Engineer: The target is an ABM domain-containing protein from Bacteroidota.

Target sequence: MSILLTAILRAKPGKSAALKELLLQLVKGSQAEAACRQYDLHQSKDEPNLFIFHEEWADQEGFELHQRAEHHQKFAEEAAELLDGKVAIHHTEKIG

Starting binder: MEMVIRRASSLLYQAKGEDDRRIKRSLHDQAYIALDIVFDNGINTPEIQRLQLMLIALMIWLFW

Backbone model:
Amino acid sequence: MSILLTAILRAKPGKSAALKELLLQLVKGSQAEAACRQYDLHQSKDEPNLFIFHEEWADQEGFELHQRAEHHQKFAEEAAELLDGKVAIHHTEKIG
Amino acid sequence: MEMVIRRASSLLYQAKGEDDRRIKRSLHDQAYIALDIVFDNGINTPEIQRLQLMLIALMIWLFW
């Protein structure tokens, strides 16, 4: 069963461009993972500091490998001071 | 309040070095509660800010 999730992030005031750069690097690294089926990054037009990911991973094992990946851990360390609060993570199922 | 801050710091540094995901998650959750108490009391020193950065990094590691 694939893993579907949406992640919502906000940059601190003045940090949107720096966060965007890190997020694009995360996209590149994540899309190269064998288990990655979807890793799409969106920026809100109404709130430019707001970024949204839509993700699909082949299975739980693949998602756990992503969480432990060096590029993901490096992102976590570098992004923390750019973020305005927590990452909102919603595990979903497709109903349409 | 010093004891709560010291506990949060200890939990976060312990979580950073922890390899077992379940234990790391538990340490993160306890640190989150401790820091929430600190912020509810209006304390936001440079040390507290650094501890919050550690908490955010752990949250990304554990849940994203």
């Amino acid at each position: 069963m694939s893993i579907l999730l949406t992640a919502i992030l906000r940059a601190k005031p003045g940090k949107s461009a720096a966060l965007k750069e890190l997020l694009l690097q995360l996209v590149k690294g994540s899309q190269a993972e064998a288990a990655c089926r979807q890793y799409d990054l969106h920026q809100s037009k109404d709130e430019p500091n707001l970024f949204i990911f839509h993700e699909e991973w082949a299975d739980q094992e693949g998602f756990e490998l992503h969480q432990r990946a060096e590029h993901h851990q490096k992102f976590a360390e570098e992004a923390a001071e750019l973020l305005d609060g927590k990452v909102a993570i919603h595990h979903t199922e497709k109903i349409g | 309040m010093e004891m709560v801050i010291r506990r949060a710091s200890s939990l976060l540094y312990q979580a950073k070095g922890e390899d077992d995901r379940r234990i790391k998650r538990s340490l993160h959750d306890q640190a989150y509660i401790a820091l929430d108490i600190v912020f509810d009391n209006g304390i936001n020193t440079p040390e507290i800010q650094r501890l919050q950065l550690m908490l955010i990094a752990l949250m990304i590691w554990l849940f994203w």

Analyst: Every structure and every shift in binding here is a computational prediction, unconfirmed by measurement.

Engineer: The first step puts I56F and A57Y into the binder's third helix. What happens?

Analyst: The pair brings a large predicted loss, so the starting design stays. Binder I56 rests against target A80, while A57 grazes target A76, E77 and A80. The variant has no reliable pose. Two aromatic rings may be too bulky so close to the target helix, but neither can be blamed alone.

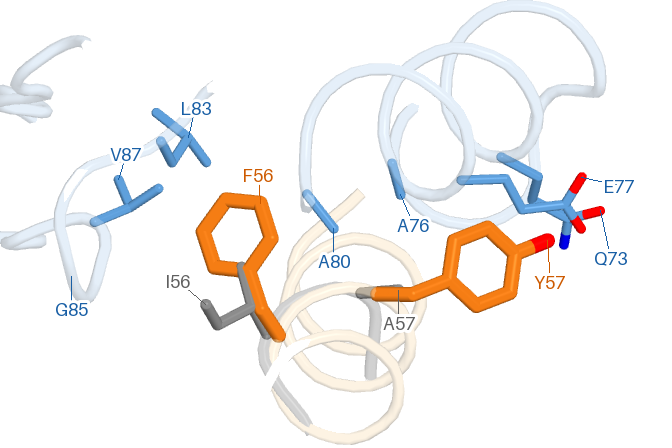
Binder I56F and A57Y, overlaid on the earlier pose near target A76, E77 and A80, with old side chains gray, new ones orange and target residues blue. The close-ups each come from a single predicted structure, whose polar contacts are dashed; some don't hold up in repeat predictions, and the text doesn't count them.

Engineer: What about W64M, at the binder's C-terminus?

Analyst: It is predicted to be neutral and is not kept. W64 fills a largely hydrophobic target pocket of A7, L9, L26, F53, F75, V87 and I89, and hydrogen-bonds to target E55. Methionine still reaches A7, F53, F75 and I89. New contacts, including a backbone hydrogen bond to target H66 and a salt bridge from binder D36 to target K86, may offset what is lost.

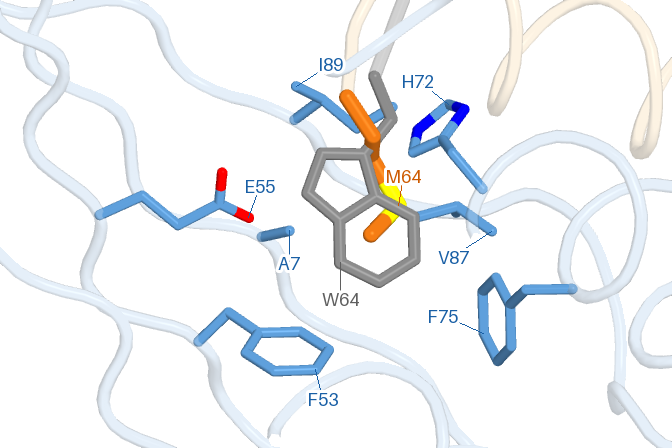
Binder W64M among target A7, F53, E55, F75 and I89.

Engineer: And W64Y?

Analyst: Predicted binding is weaker, so tryptophan remains. The variant cannot be placed with confidence. Perhaps tyrosine's rigid ring and polar hydroxyl suit the pocket less well than an indole or a flexible methionine.

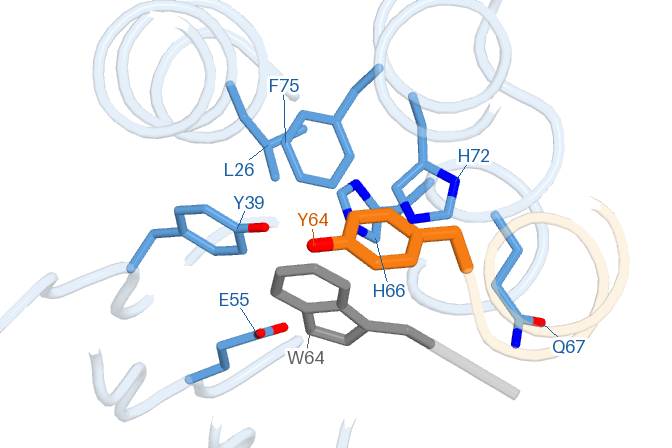
Binder W64Y, overlaid on the earlier pose near target Y39, E55 and H66.

Engineer: How do I48V and L53I fare, both in the binder's third helix?

Analyst: Together they outperform the start in silico, making this variant the incumbent. Binder position 48 has no lasting target contact before or after. Position 53 moves from target A80 and E81 to E77, and the backbone of binder I60 gains a hydrogen bond to target Q67, while some contacts with target K86 and F75 go. Branching near the backbone may reseat the helix, though the mutations' effects cannot be separated.

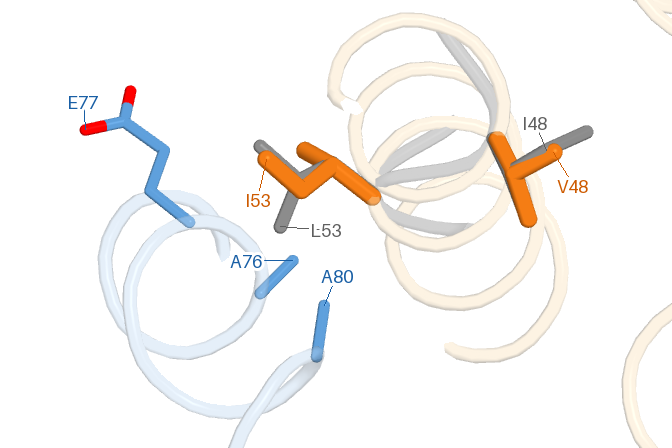
Binder L53I and I48V, with the old binder overlaid on the new pose, and target A76, E77 and A80.

Engineer: What do Q52F and L62H do in that same helix?

Analyst: They are computed to be strongly unfavorable and are dropped. In the incumbent, Q52 lies against target A80 and L62 only brushes target Q67. With no dependable pose for the variant, the contacts leave the cause open.

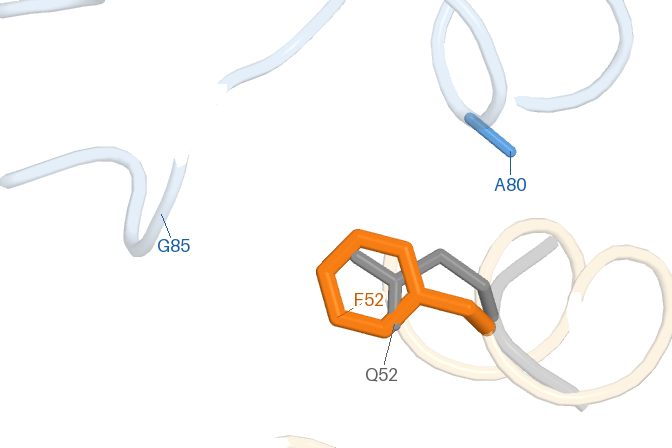
Binder Q52F, overlaid on the earlier pose near target A80 and G85.

Engineer: What does W64Y give now that the binder carries V48 and I53?

Analyst: A large predicted loss, and W64 stays. Tryptophan still occupies the pocket and bonds to target E55, whereas tyrosine again yields no trustworthy pose. An aromatic ring alone seems insufficient.

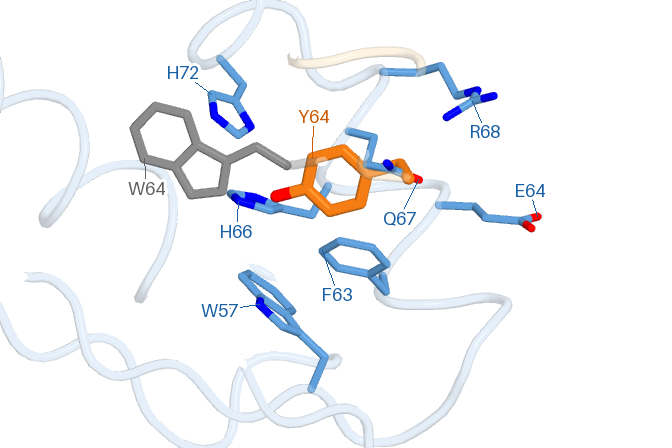
Binder W64Y, overlaid on the incumbent's pose near target F63, H66, Q67 and H72.

Engineer: The next step is Y32E, in the binder's second helix. What is the result?

Analyst: Predicted binding is much stronger, and this becomes the incumbent. Tyrosine leans on target K86 and hydrogen-bonds to its backbone. Glutamate instead forms a salt bridge with that lysine, and matching its positive charge is the likely benefit. Binder R21 also gains a hydrogen bond to target Q67, and binder I53 shifts from target E77 to A80 and E81.

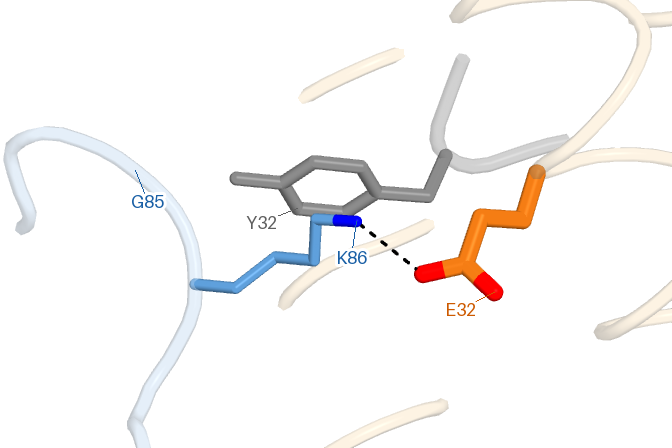
Binder Y32E beside target G85 and K86.

Engineer: How about R21K in the binder's second helix, with F63R in its third?

Analyst: That variant underperforms badly in silico and is set aside. Binder R21 bonds to target Q67, and binder F63 skims target F63, Q67 and I89. No clear pose emerges afterward. Lysine may miss the bond, or the new arginine may sit poorly near positively charged target R68.

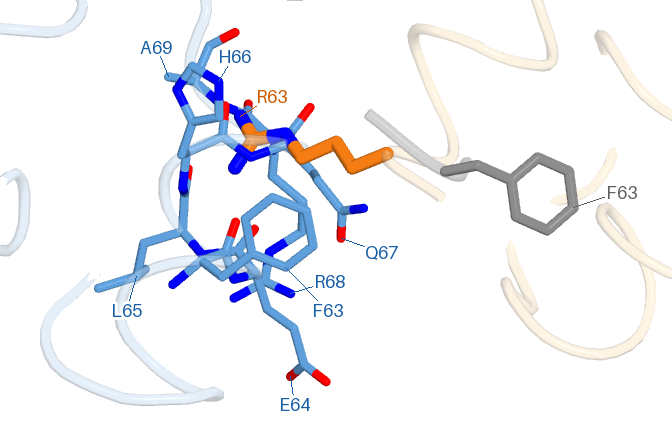
Binder F63R, overlaid on the earlier pose near target F63, Q67 and R68.

Engineer: Back at the binder's terminus, what does W64V do?

Analyst: It is predicted to be highly deleterious, so the incumbent stands. V64 makes backbone hydrogen bonds to target Y39 and H66, but packs against only F53 in the pocket and has no bond to E55. Since methionine is tolerated, the pocket probably needs a mostly nonpolar side chain with more reach than valine.

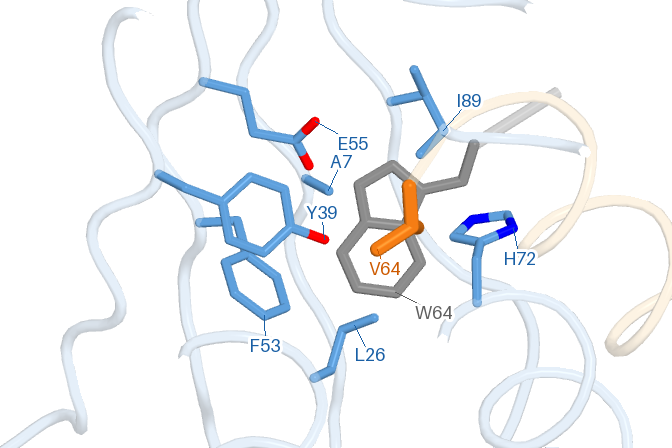
Binder W64V among target Y39, F53, E55 and I89.

Engineer: And A57M with W61N, in the binder's third helix?

Analyst: Predicted binding is far weaker, and neither is kept. Binder A57 lightly touches target A76 and A80, and W61 lies on target Q73. The variant's placement is uncertain. As with A57Y, a larger residue at 57 may crowd the target helix, but both come with a second mutation.

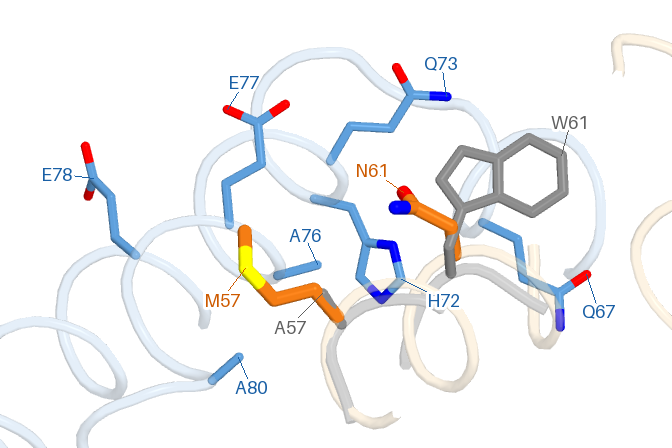
Binder W61N and A57M, overlaid on the earlier pose near target Q73, A76 and A80.

Engineer: What comes of I60F alone, in the same helix?

Analyst: It is computed to be very unfavorable, so isoleucine stays. I60 nestles against target F75, A76 and V87. Phenylalanine keeps these and adds H72, but binder I53, I56 and W61 lose their contacts with target E81, G85 and Q73, respectively. The bigger ring may push the helix out of place, at a cost that new contacts elsewhere do not repay.

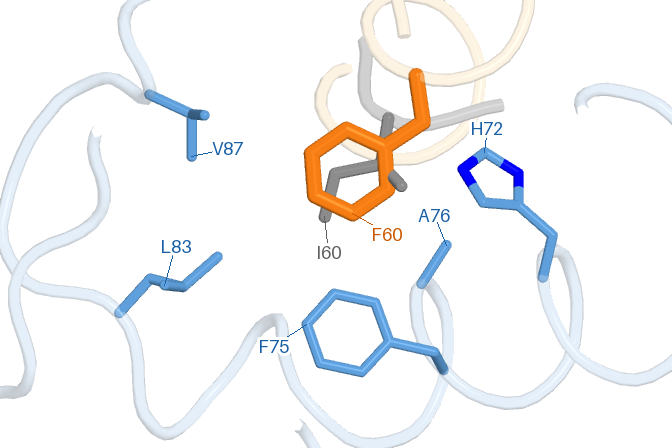
Binder I60F against target H72, F75, A76 and V87.

Engineer: Suppose the binder takes E32Y and W61Y together?

Analyst: The result is a predicted loss, leaving the incumbent unchanged. Y32 touches target K86 without the salt bridge. Y61 trades target Q73 for packing and a hydrogen bond with R68, plus a backbone bond to Q67, while binder R21 loses its own bond to Q67. Given the Y32E step, the missing charge pair is a plausible cause, and Y61's own effect is unknown.

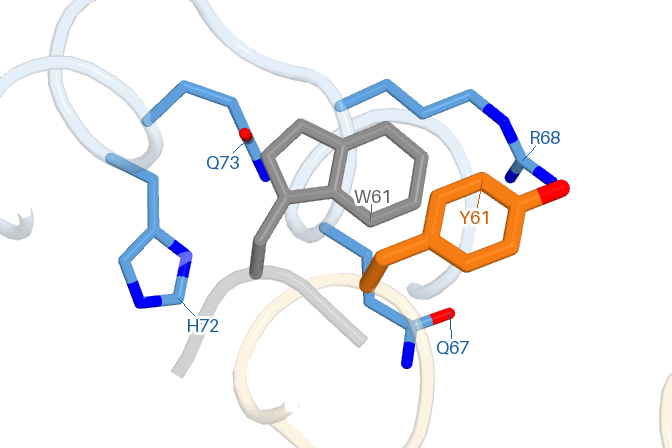
Binder W61Y near target Q67, R68 and Q73.

Engineer: What about R21E and I56V in the binder?

Analyst: They underperform by a wide margin in silico and are discarded. In the incumbent, R21 bonds to target Q67 and I56 covers target A80, L83 and G85. The variant lacks a credible pose. Glutamate may fail to replace the bond, or valine may be too short for the patch.

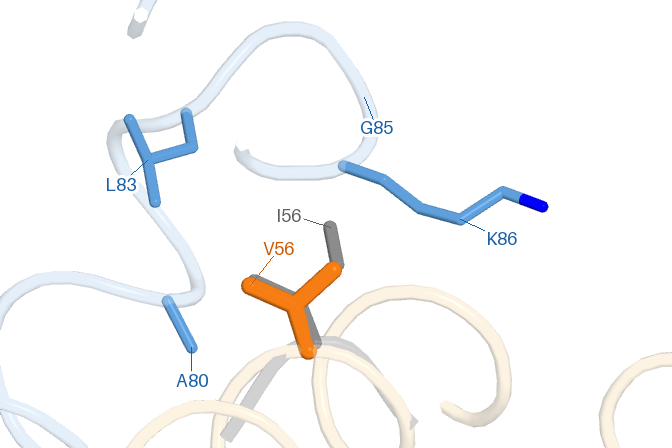
Binder I56V, overlaid on the earlier pose near target A80, L83 and G85.

Engineer: How does L62Q do, near the end of the binder's third helix?

Analyst: The predicted loss is large, so leucine is retained. L62 hydrogen-bonds to target Q67 through its backbone. Glutamine hardly meets Q67, and binder R21 loses its bond there too. Leucine may help position this end of the helix, an indirect role that the contacts alone cannot establish.

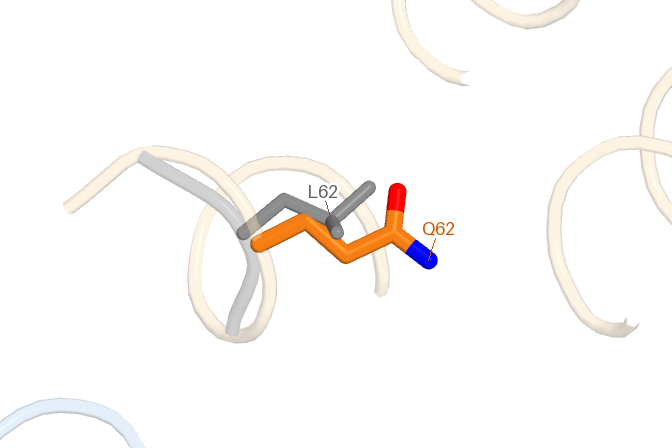
Binder L62Q, with no target residue near enough to draw.

Engineer: And binder I56K by itself?

Analyst: It is predicted to be deleterious and is not carried forward. Lysine still meets target A80 and hydrogen-bonds to the backbone of L83, but gives up isoleucine's packing against L83 and G85. Binder I60 also loses target V87. The polar bond seems a poor trade for nonpolar packing.

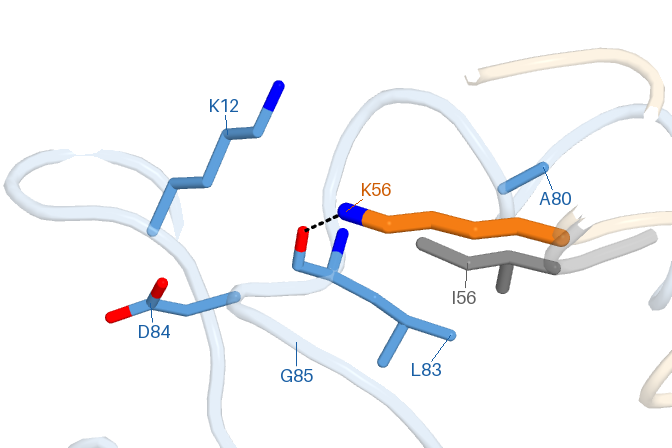
Binder I56K near target A80, L83 and G85.

Engineer: What happens with W61Q and F63Y, in the binder's third helix?

Analyst: They give a predicted gain, and both enter the incumbent. Q61 keeps tryptophan's packing against target Q73, adds a hydrogen bond to it and reaches target A76. Binder Y63, like the phenylalanine before it, only skims target F63, Q67 and I89, and binder R21 now lies against target R68. The contacts suggest that glutamine's amide suits this polar edge, but neither mutation is isolated.

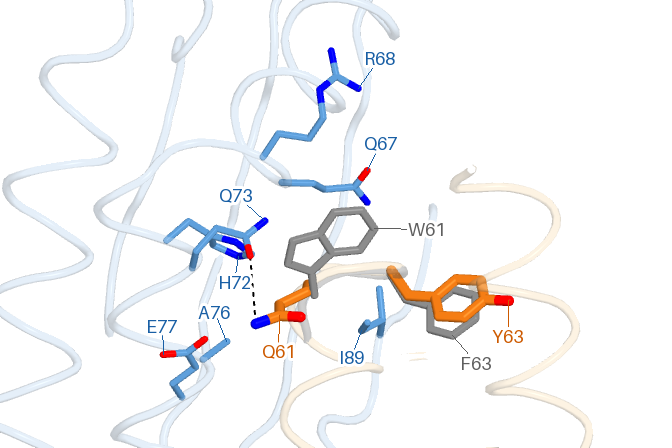
Binder W61Q and F63Y with target Q67, Q73, A76 and I89.

Engineer: Which design is best overall?

Analyst: The one carrying Y32E, I48V, L53I, W61Q and F63Y. Its predicted binding is much stronger than the start's, and its interface is modelled with confidence.

Final binder: MEMVIRRASSLLYQAKGEDDRRIKRSLHDQAEIALDIVFDNGINTPEVQRLQIMLIALMIQLYW

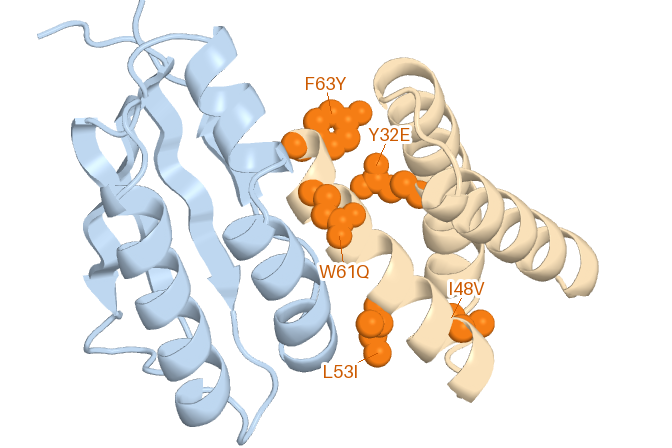
The whole final complex, with the target pale blue, the binder pale orange and side chains that differ from the start as orange spheres.

Engineer: So what does this target want from a binder?

Analyst: The predictions favor a long, largely nonpolar anchor at binder position 64, where tryptophan fills the pocket and bonds to target E55. Methionine does about as well in the starting design. They also favor aliphatic side chains along the third helix: I53 against target A80 and E81, I56 against A80 and G85, M59 against K86 and V87, and I60 against F75, A76 and V87.

Around that core, they favor polar partners. The clearest is glutamate at binder position 32, which joins binder D36 in pairing with target K86. Binder R21 and the backbone of L62 bond to target Q67, and binder Q61 bonds to target Q73, though its predicted gain comes together with binder Y63.

They disfavor tyrosine or valine at binder position 64, phenylalanine at 60, lysine at 56 and glutamine at 62. Enlarging binder A57 or replacing R21 also looks risky, although that rests only on paired mutations.